# Tuning a minibinder against a TfoX/Sxy family protein

The target is a TfoX/Sxy family protein from Amnibacterium sp., or possibly one domain of it. Its site is a hydrophobic patch of strands and loops, rimmed by lysines and arginines. All structures here are computer models, and all binding outcomes are predictions drawn from them, not measurements.

Target: MANRVPESDAVFRDVVAGYAGSPAIEVKRMFGSDALCVDGKIACFVNGSGRLVAKLPEETSERLTRVGLAEPMALGGRKPMRGWFSVPLTEEVDWFALAGEAVEHVHALEQDKIDRA

Starting 75-residue binder: DEDEDEFDLEDLIKEIIKIIKELEENNPDASDIVEEIKKEIDKIIDSAKDDEDNLEDLLFFIIIELWDIFEEIKK

Backbone model:
């Protein structure tokens, strides 16, 4: 699908290119949009409003929310999806660094499940 | 045992079905695109049905993308 905010798409494309060299990291294209994935699981993508939507560790999401740089993702005023946040494209936020944190977080969650099994 | 404020997979699936129905009703000329979307959703659900946490995240992603498609077409 056509992205409604081309600048955000372009920045995310550069972010994806920076991570695409690892065998554990994949880019999945669904509905004409790219999602950065690790271990077959979505870590982050850009939504139609041009925000980075990412699954973030609690420390990072709490820090960013405290300063107004992250918002919890919610569907229609219901309880927020656990662990998912949206982050604007601004000079105060490094999307490349956040994508890396999301990838590491999603990978670590999978390792934690394995360790508990 | 479920509270009304906890997401479950059935709630997410119902939301997807609702959005698809609205896309079909508002865009009868786009039936090929809607059918392709349905096929993609079916493949995603089938690929993740043994991993409920991943399925929940994938259904969430689908809802976000479908909502973006719906808003773009609704104009």
């Amino acid at each position: 699908m056509a992205n409604r905010v081309p600048e955000s798409d372009a920045v995310f494309r550069d972010v994806v290119a920076g991570y695409a060299g690892s065998p554990a990291i994949e880019v999945k294209r669904m509905f004409g949009s790219d999602a950065l994935c690790v271990d077959g699981k979505i870590a982050c993508f850009v939504n139609g409003s041009g925000r980075l939507v990412a699954k973030l560790p609690e420390e990072t999401s709490e820090r960013l929310t405290r300063v107004g740089l992250a918002e919890p993702m919610a569907l229609g005023g219901r309880k927020p999806m656990r662990g998912w946040f949206s982050v604007p494209l601004t000079e105060e936020v490094d999307w490349f660094a956040l994508a890396g944190e999301a990838v590491e977080h999603v990978h670590a969650l999978e390792q934690d499940k394995i360790d508990r099994a | 045992d479920e509270d009304e404020d906890e997401f479950d997979l059935e709630d997410l699936i119902k939301e997807i079905i609702k959005i698809i129905k609205e896309l079909e009703e508002n865009n009868p000329d786009a039936s090929d695109i809607v059918e392709e979307i349905k096929k993609e959703i079916d493949k995603i659900i089938d690929s993740a049905k043994d991993d409920e946490d991943n399925l929940e995240d994938l259904l969430f992603f689908i809802i976000i993308e479908l909502w973006d498609i719906f808003e773009e077409i609704k104009k």

Each mutant is built on and compared with the incumbent, the best design so far. Edited residues are always the binder's, and their contact partners the target's.

## 1. E6Y/F7M/I41T/W67F

Phe7 lies along the target's Leu75–Met81 loop and Ile41 meets Phe31, while Glu6 and Trp67 lack steady partners. The edits are expected to help, making this the incumbent. Tyr6 reaches Pro80 and Arg82, Met7 forms a backbone hydrogen bond with Pro80, and Phe67 finds Leu75. A better grip on this loop probably outweighs Thr41's fainter contact.

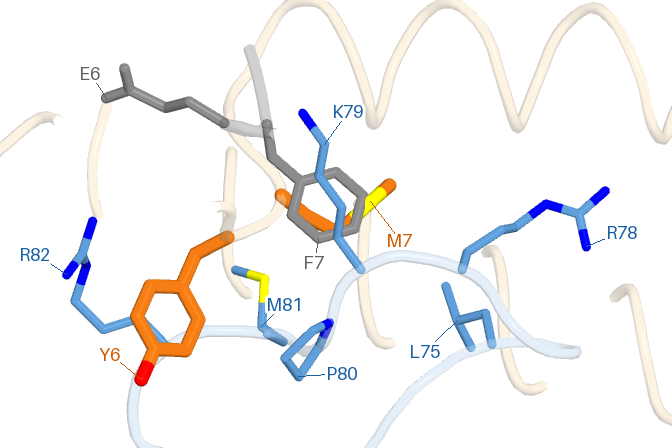
F7M and E6Y by target Lys79, Pro80 and Arg82, with old side chains gray, new ones orange and target residues blue. Only one of the repeated predictions is pictured each time, with dashes for its possible hydrogen bonds; only those that persist from model to model count as bonds in the text.

## 2. L12I/L58M/F61K

Leu12 touches Met81, Leu58 touches Ile42, and Phe61, mid-helix 3, covers Met30, Ala35, Ile42 and Phe45. Predicted binding holds level, so the incumbent stays. Met58 adds Met30. Lys61 keeps the ring's partners and hydrogen-bonds to Ser33 and Met30's backbone, perhaps offsetting the cost of a charge there.

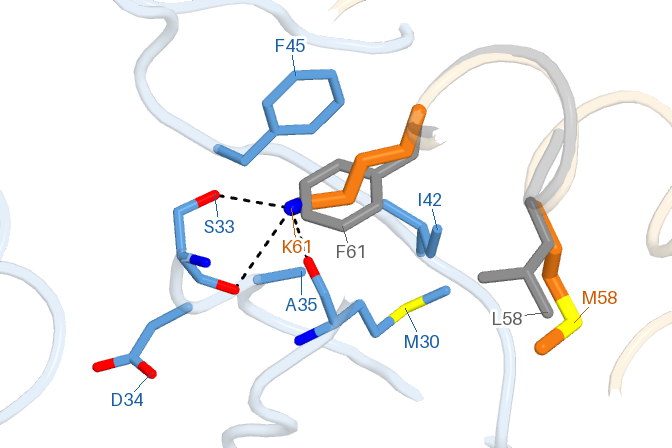
F61K and L58M near target Met30, Ser33 and Ile42.

## 3. M7Q/I63F/I64V

Met7 holds Lys79 and Pro80, Ile63 meets Leu75, and Ile64 meets Phe45 and Met73. This mutant is expected to hurt. Phe63 adds Arg78 and Val64 adds Leu75, but Gln7 and binder Tyr6 both let go, suggesting that the binder's N-terminal loop matters.

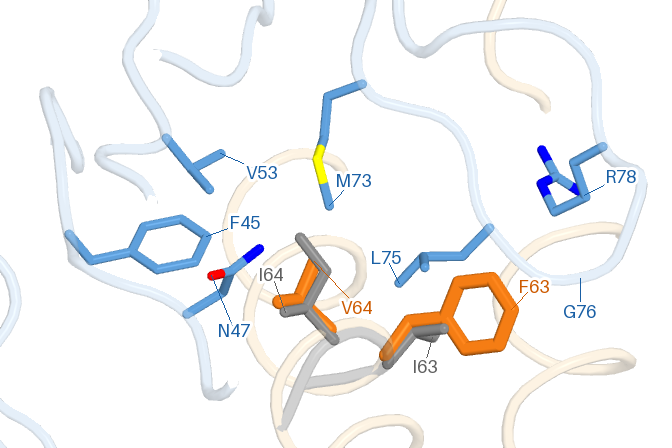
I64V and I63F near target Phe45, Leu75 and Arg78.

## 4. I37Q/N54E/E72M

Ile37 touches Phe31, Asn54 touches Lys41, and Glu72 hydrogen-bonds to Ala2's backbone. Binding is expected to suffer, although Glu54 gains a salt bridge to Lys41. Met72 loses the hydrogen bond and Gln37 puts a polar group against Phe31; either could be responsible.

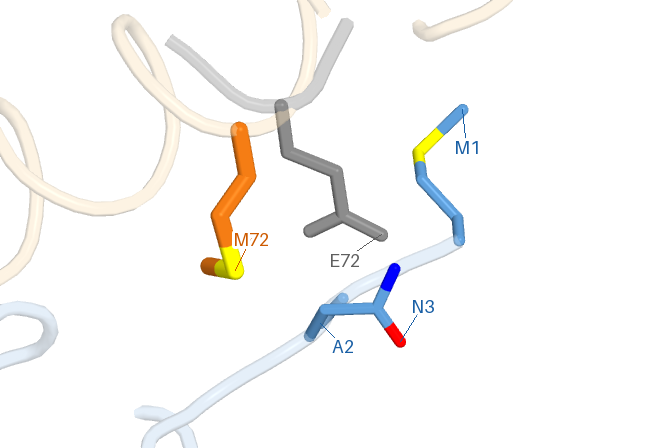
E72M beside target Ala2 and Asn3.

## 5. E40G/I62T/E65H

All three original residues touch Phe31, and Glu65 also hydrogen-bonds to Ser33. No real change is expected, and the incumbent stands. Gly40 nearly loses Phe31, Thr62 keeps it, and His65 retains the Ser33 bond while reaching Phe45. Gains and losses may cancel.

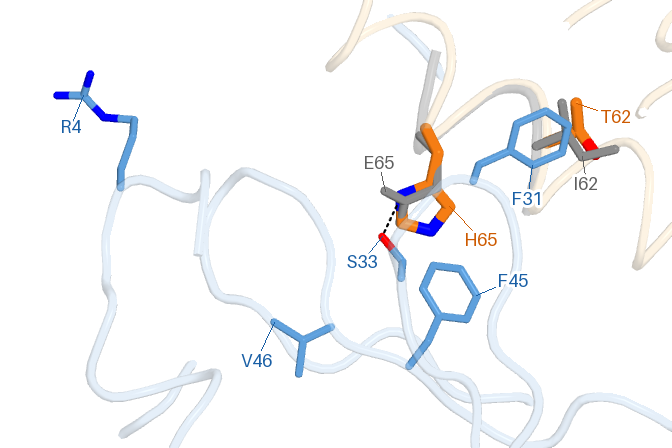
E65H and I62T near target Phe31, Ser33 and Phe45.

## 6. D5K/F60L/F61A/E72A

Phe60 covers Met73, Leu75, Met81 and Trp84, beside Phe61 on the hydrophobic patch. Asp5 grazes Lys79 and Pro80, and Glu72 bonds to Ala2. The set is expected to hurt badly. Leu60 keeps only Met81 and Trp84, Ala61 only Phe45, and binder Glu65 loses its Ser33 bond. Thinner packing may contribute, but no edit is isolated.

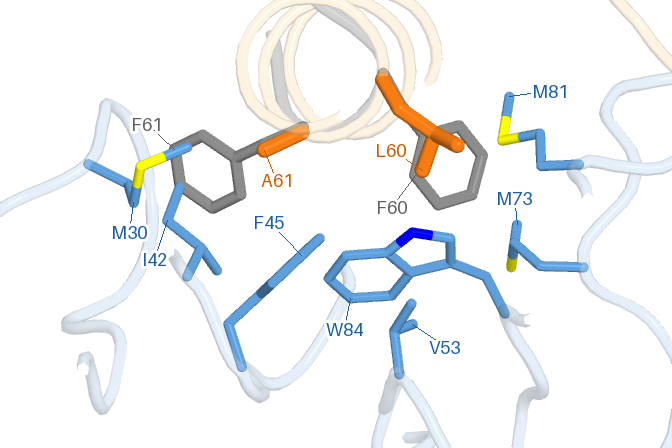
F61A and F60L near target Phe45, Met81 and Trp84.

## 7. D5K/I64V/E65K

Asp5 skims Lys79 and Pro80, Ile64 meets Phe45 and Met73, and Glu65 meets Phe31 and Ser33. These edits are expected to help and are carried forward. Lys65 keeps the Ser33 bond, lies against Phe45 and hydrogen-bonds to Val46's backbone, a role suited to its long chain and amine tip. Val64 gives up Met73, while binder Phe60 gains Phe45 and Val53.

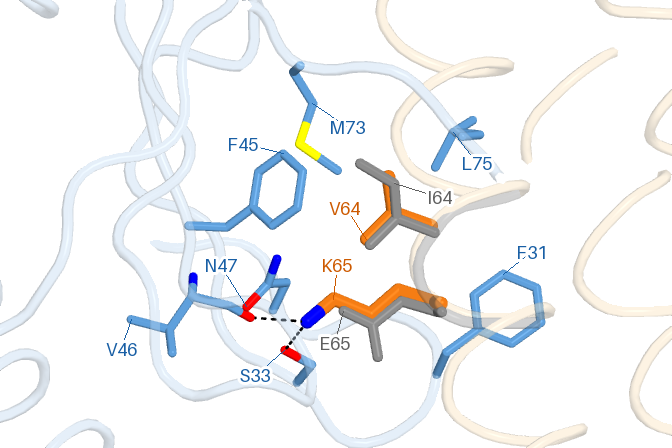
E65K and I64V near target Ser33, Phe45 and Val46.

## 8. Y6V/F61L/K75R

Tyr6 rests on Pro80 and Arg82, Phe61 on Met30, Ile42 and Phe45, and Lys75 has no steady partner. Expect this to hurt considerably. Leu61 keeps its neighbours, but Val6 hardly reaches the target and binder Met7 loses its Pro80 bond. A loosened loop is a plausible cause.

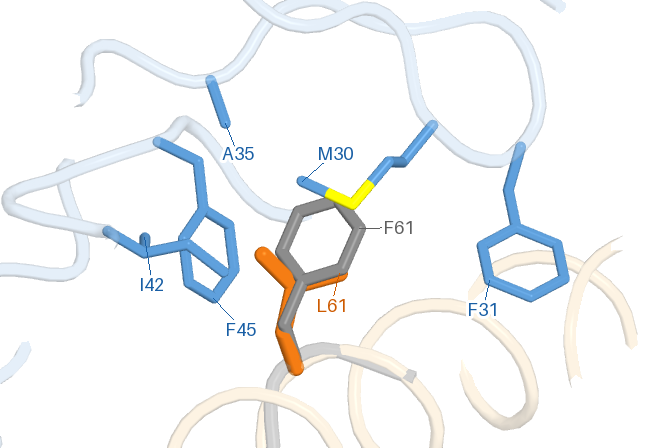
F61L among target Met30, Ile42 and Phe45.

## 9. L12F/D57L/D68S

Leu12 touches Met81, Asp57 pairs with Lys55 and hydrogen-bonds to Trp84, and Asp68 bonds to Gly48's backbone. The combination is expected to hurt severely, and the model cannot place the binder reliably. Leucine can make neither of Asp57's polar bonds, which may matter, though the other edits remain suspects.

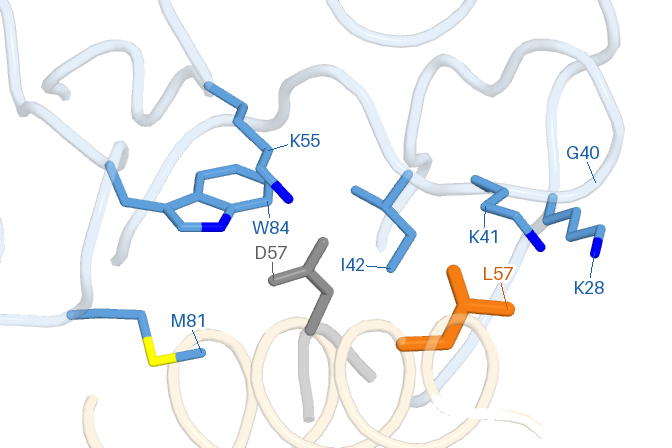
D57L, overlaid on the earlier design's pose, near target Lys55 and Trp84.

## 10. E40F/D53Y/V64L

Glu40 hydrogen-bonds to Phe31's backbone, Asp53 brushes Lys113, and Val64 sits on Phe45. The mutant is expected to hurt a great deal and has no trustworthy binding geometry. Crowding from larger side chains is possible, but there are no contacts to confirm it.

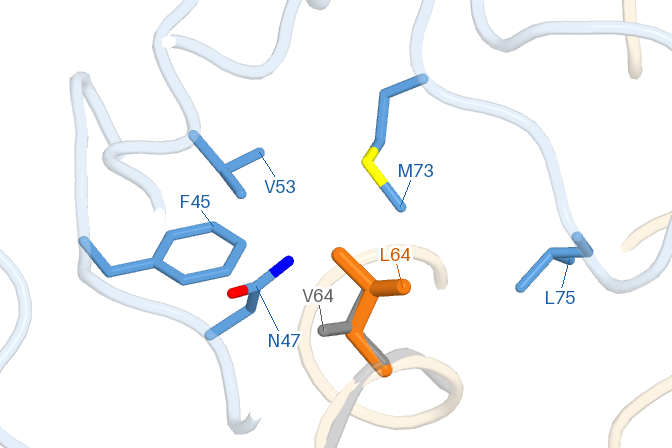
V64L near target Phe45, Met73 and Leu75.

## 11. E4D/I62V/E71S

Glu4 grazes Lys79, Ile62 touches Phe31, and Glu71 has no steady partner. The expected effect is neutral, so nothing is kept. Asp4's backbone hydrogen-bonds to Lys79, and Val62 still meets Phe31, apparently without needing isoleucine's extra carbon.

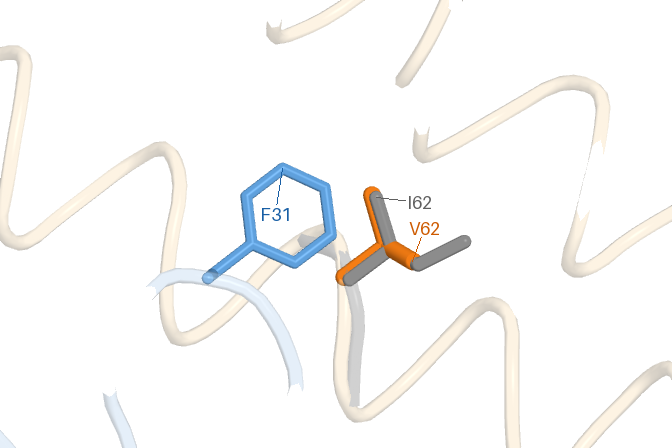
I62V against target Phe31.

## 12. E2D/D3N/I62A

Glu2 and Asp3 make no lasting contact, and Ile62 leans on Phe31. This trio is expected to help and becomes the incumbent. Ala62 still touches Phe31, binder Phe61 gains Phe31 and Ser33, and binder Glu72 pairs with Arg4. The small alanine may let helix 3 settle closer, though Asp2 and Asn3, now skimming Arg82 and Lys79, could contribute.

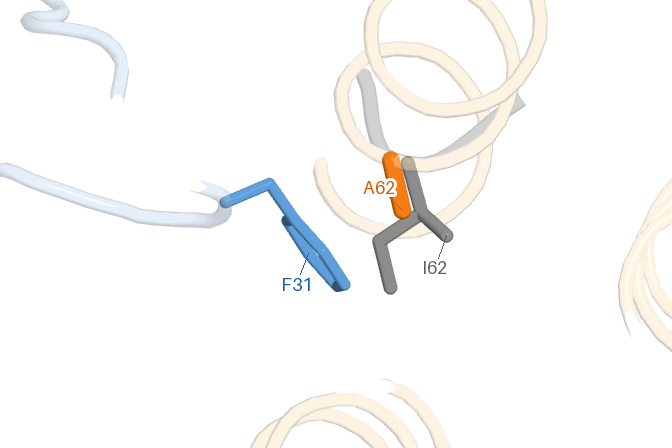
I62A against target Phe31.

## 13. D8T/I33E/F60L

Asp8 and Ile33 have no steady partners, whereas Phe60 spans Phe45, Val53, Met73, Leu75, Met81 and Trp84. The changes are expected to hurt. Leu60 drops Val53, Met73 and Leu75, so poorer pocket filling may contribute, as might an effect of Glu33 on the binder's own fold.

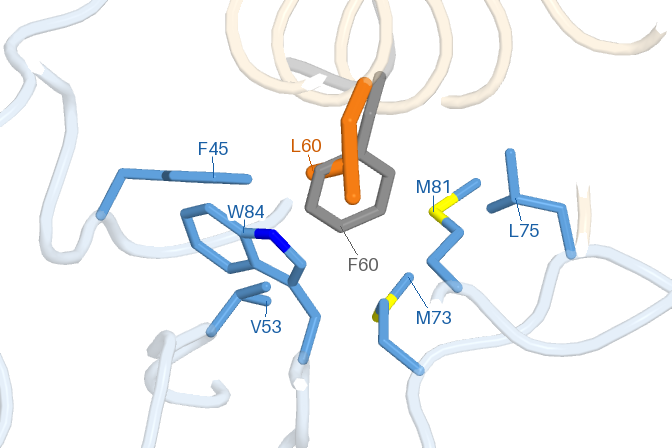
F60L near target Val53, Met73 and Trp84.

## 14. M7P/F67Y/E72Q/K75E

Met7 bonds to Pro80, Phe67 touches Leu75, Glu72 pairs with Arg4, and Lys75 sits near that same arginine. Together the edits are expected to hurt. Pro7, which has no backbone NH, loses the Pro80 bond, again implicating the loop. Tyr67 shifts to Gly76, and Gln72 and Glu75 find no partners.

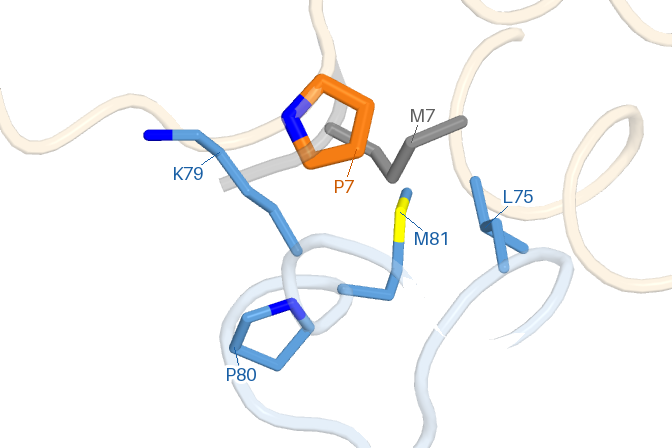
M7P beside target Lys79, Pro80 and Met81.

## 15. E15A/D51S/I63V

Asp51 forms salt bridges with Lys41 and Lys113, Ile63 touches Leu75, and Glu15 is unengaged. Predicted binding gets worse. Ala15 picks up Arg78, but Ser51 forfeits the salt bridges and Val63 hardly reaches Leu75, both plausible costs.

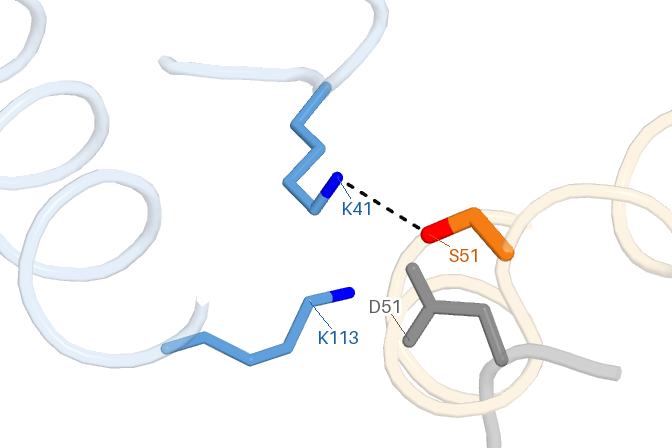
D51S beside target Lys41 and Lys113.

## 16. E4D/K39A/E72A

Glu4 brushes Lys79, Lys39 has no steady partner, and Glu72 pairs with Arg4. This is expected to make little difference, leaving the incumbent in place. Ala72 gives up the salt bridge, which seems dispensable unless Asp4's new backbone bond to Lys79 compensates.

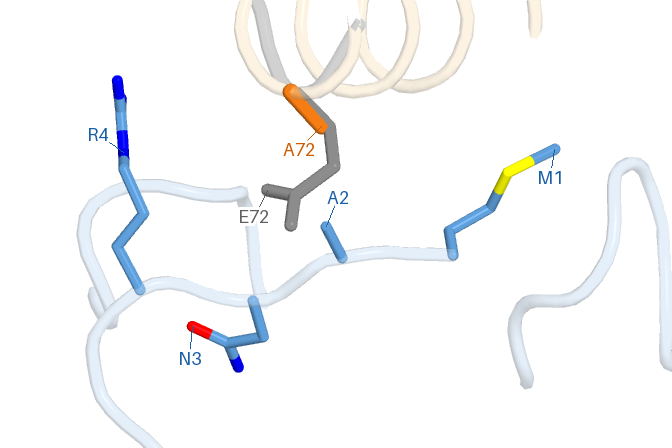
E72A near target Ala2 and Arg4.

## 17. T41I/I44L/N54I/F60L

Thr41 grazes Phe31, Ile44 meets Met30 and Phe31, Asn54 touches Lys41, and Phe60 fills its pocket. The result is expected to hurt. Leu44 loses Phe31, Ile54 drifts from Lys41, and Leu60 again misses Val53, Met73 and Leu75. Several losses probably add up.

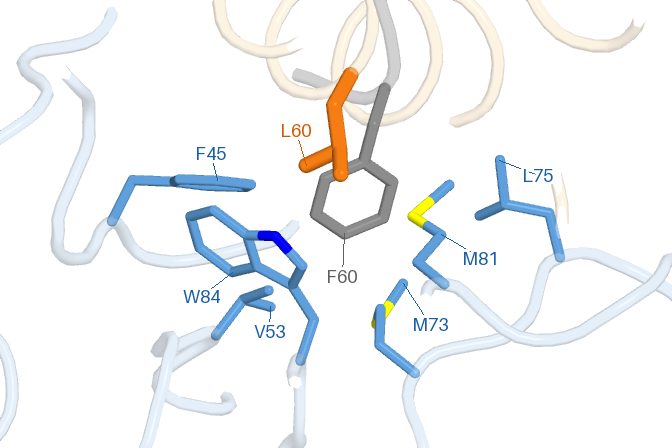
F60L near target Phe45, Leu75 and Met81.

## 18. F60L/F61A/F67G

Phe60 and Phe61 cover the hydrophobic patch, and Phe67 touches Leu75. Predicted binding is about unchanged, so the incumbent remains. Leu60 holds Leu75, Met81 and Trp84, Ala61 holds Met30 and Phe45, and Gly67 disengages. Binder Lys65 moves onto Met30, but the contacts don't explain this tolerance. Given mutant 6, the value of these rings seems to depend on context.

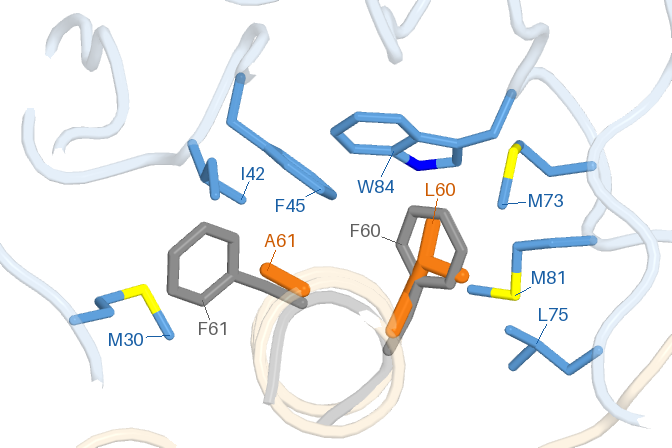
F60L and F61A near target Met30, Phe45 and Trp84.

## 19. E4Q/T41W/L58W

Glu4 and Thr41 lightly touch Lys79 and Phe31 respectively, and Leu58 sits against Met30 and Ile42. These edits are expected to hurt greatly. Trp58 adds Lys28, Cys37 and a bond to Gly40's backbone, yet Trp41 finds no partner and binder Phe61 loses Phe31 and Ser33. The bulky rings may disturb how the helices sit.

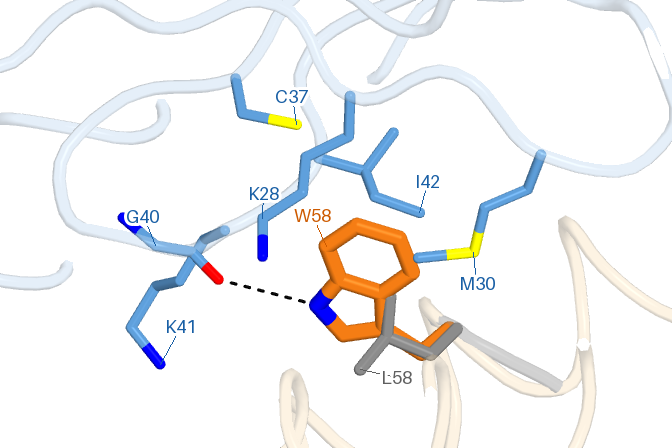
L58W near target Lys28, Met30 and Ile42.

## What the predictions favor

The best design is mutant 12, which carries the edits of mutants 1 and 7 as well. Its modelled interface is confident, and it is predicted to bind far better than the start.

Final binder: DDNEKYMDLEDLIKEIIKIIKELEENNPDASDIVEEIKKETDKIIDSAKDDEDNLEDLLFFAIVKLFDIFEEIKK

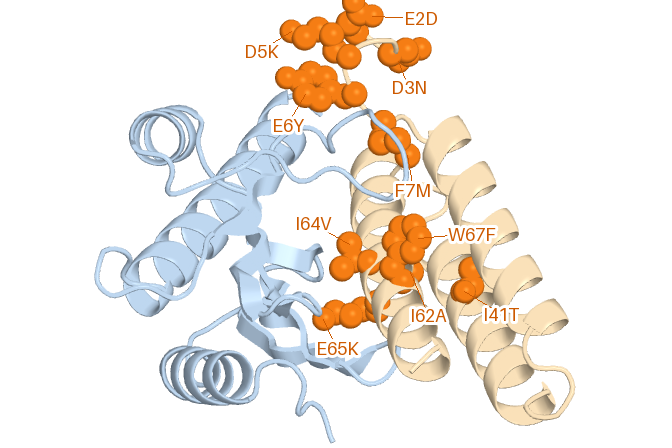
The final complex, target pale blue and binder pale orange, with side chains that differ from the start as orange spheres.

Since edits came in groups, single-position preferences are inferences. The predictions favor a hydrophobic face on helix 3, with binder Phe60 against target Met73, Met81 and Trp84, and binder Phe61 against target Met30, Ile42 and Phe45, though neither ring is always required. Around them, the binder does well with medium-sized Leu58, small Ala62 and Val64, and a long Lys65 hydrogen-bonding to target Ser33 and Val46.

At the rim, they favor binder Tyr6 and Met7 holding the loop around target Pro80, binder Asp57 facing target Lys55 and Trp84, and binder Asp51 facing target Lys41 and Lys113. Avoid loosening that loop, removing those acids, or adding bulk around binder positions 40, 41, 58 and 64: each accompanies weaker predicted binding.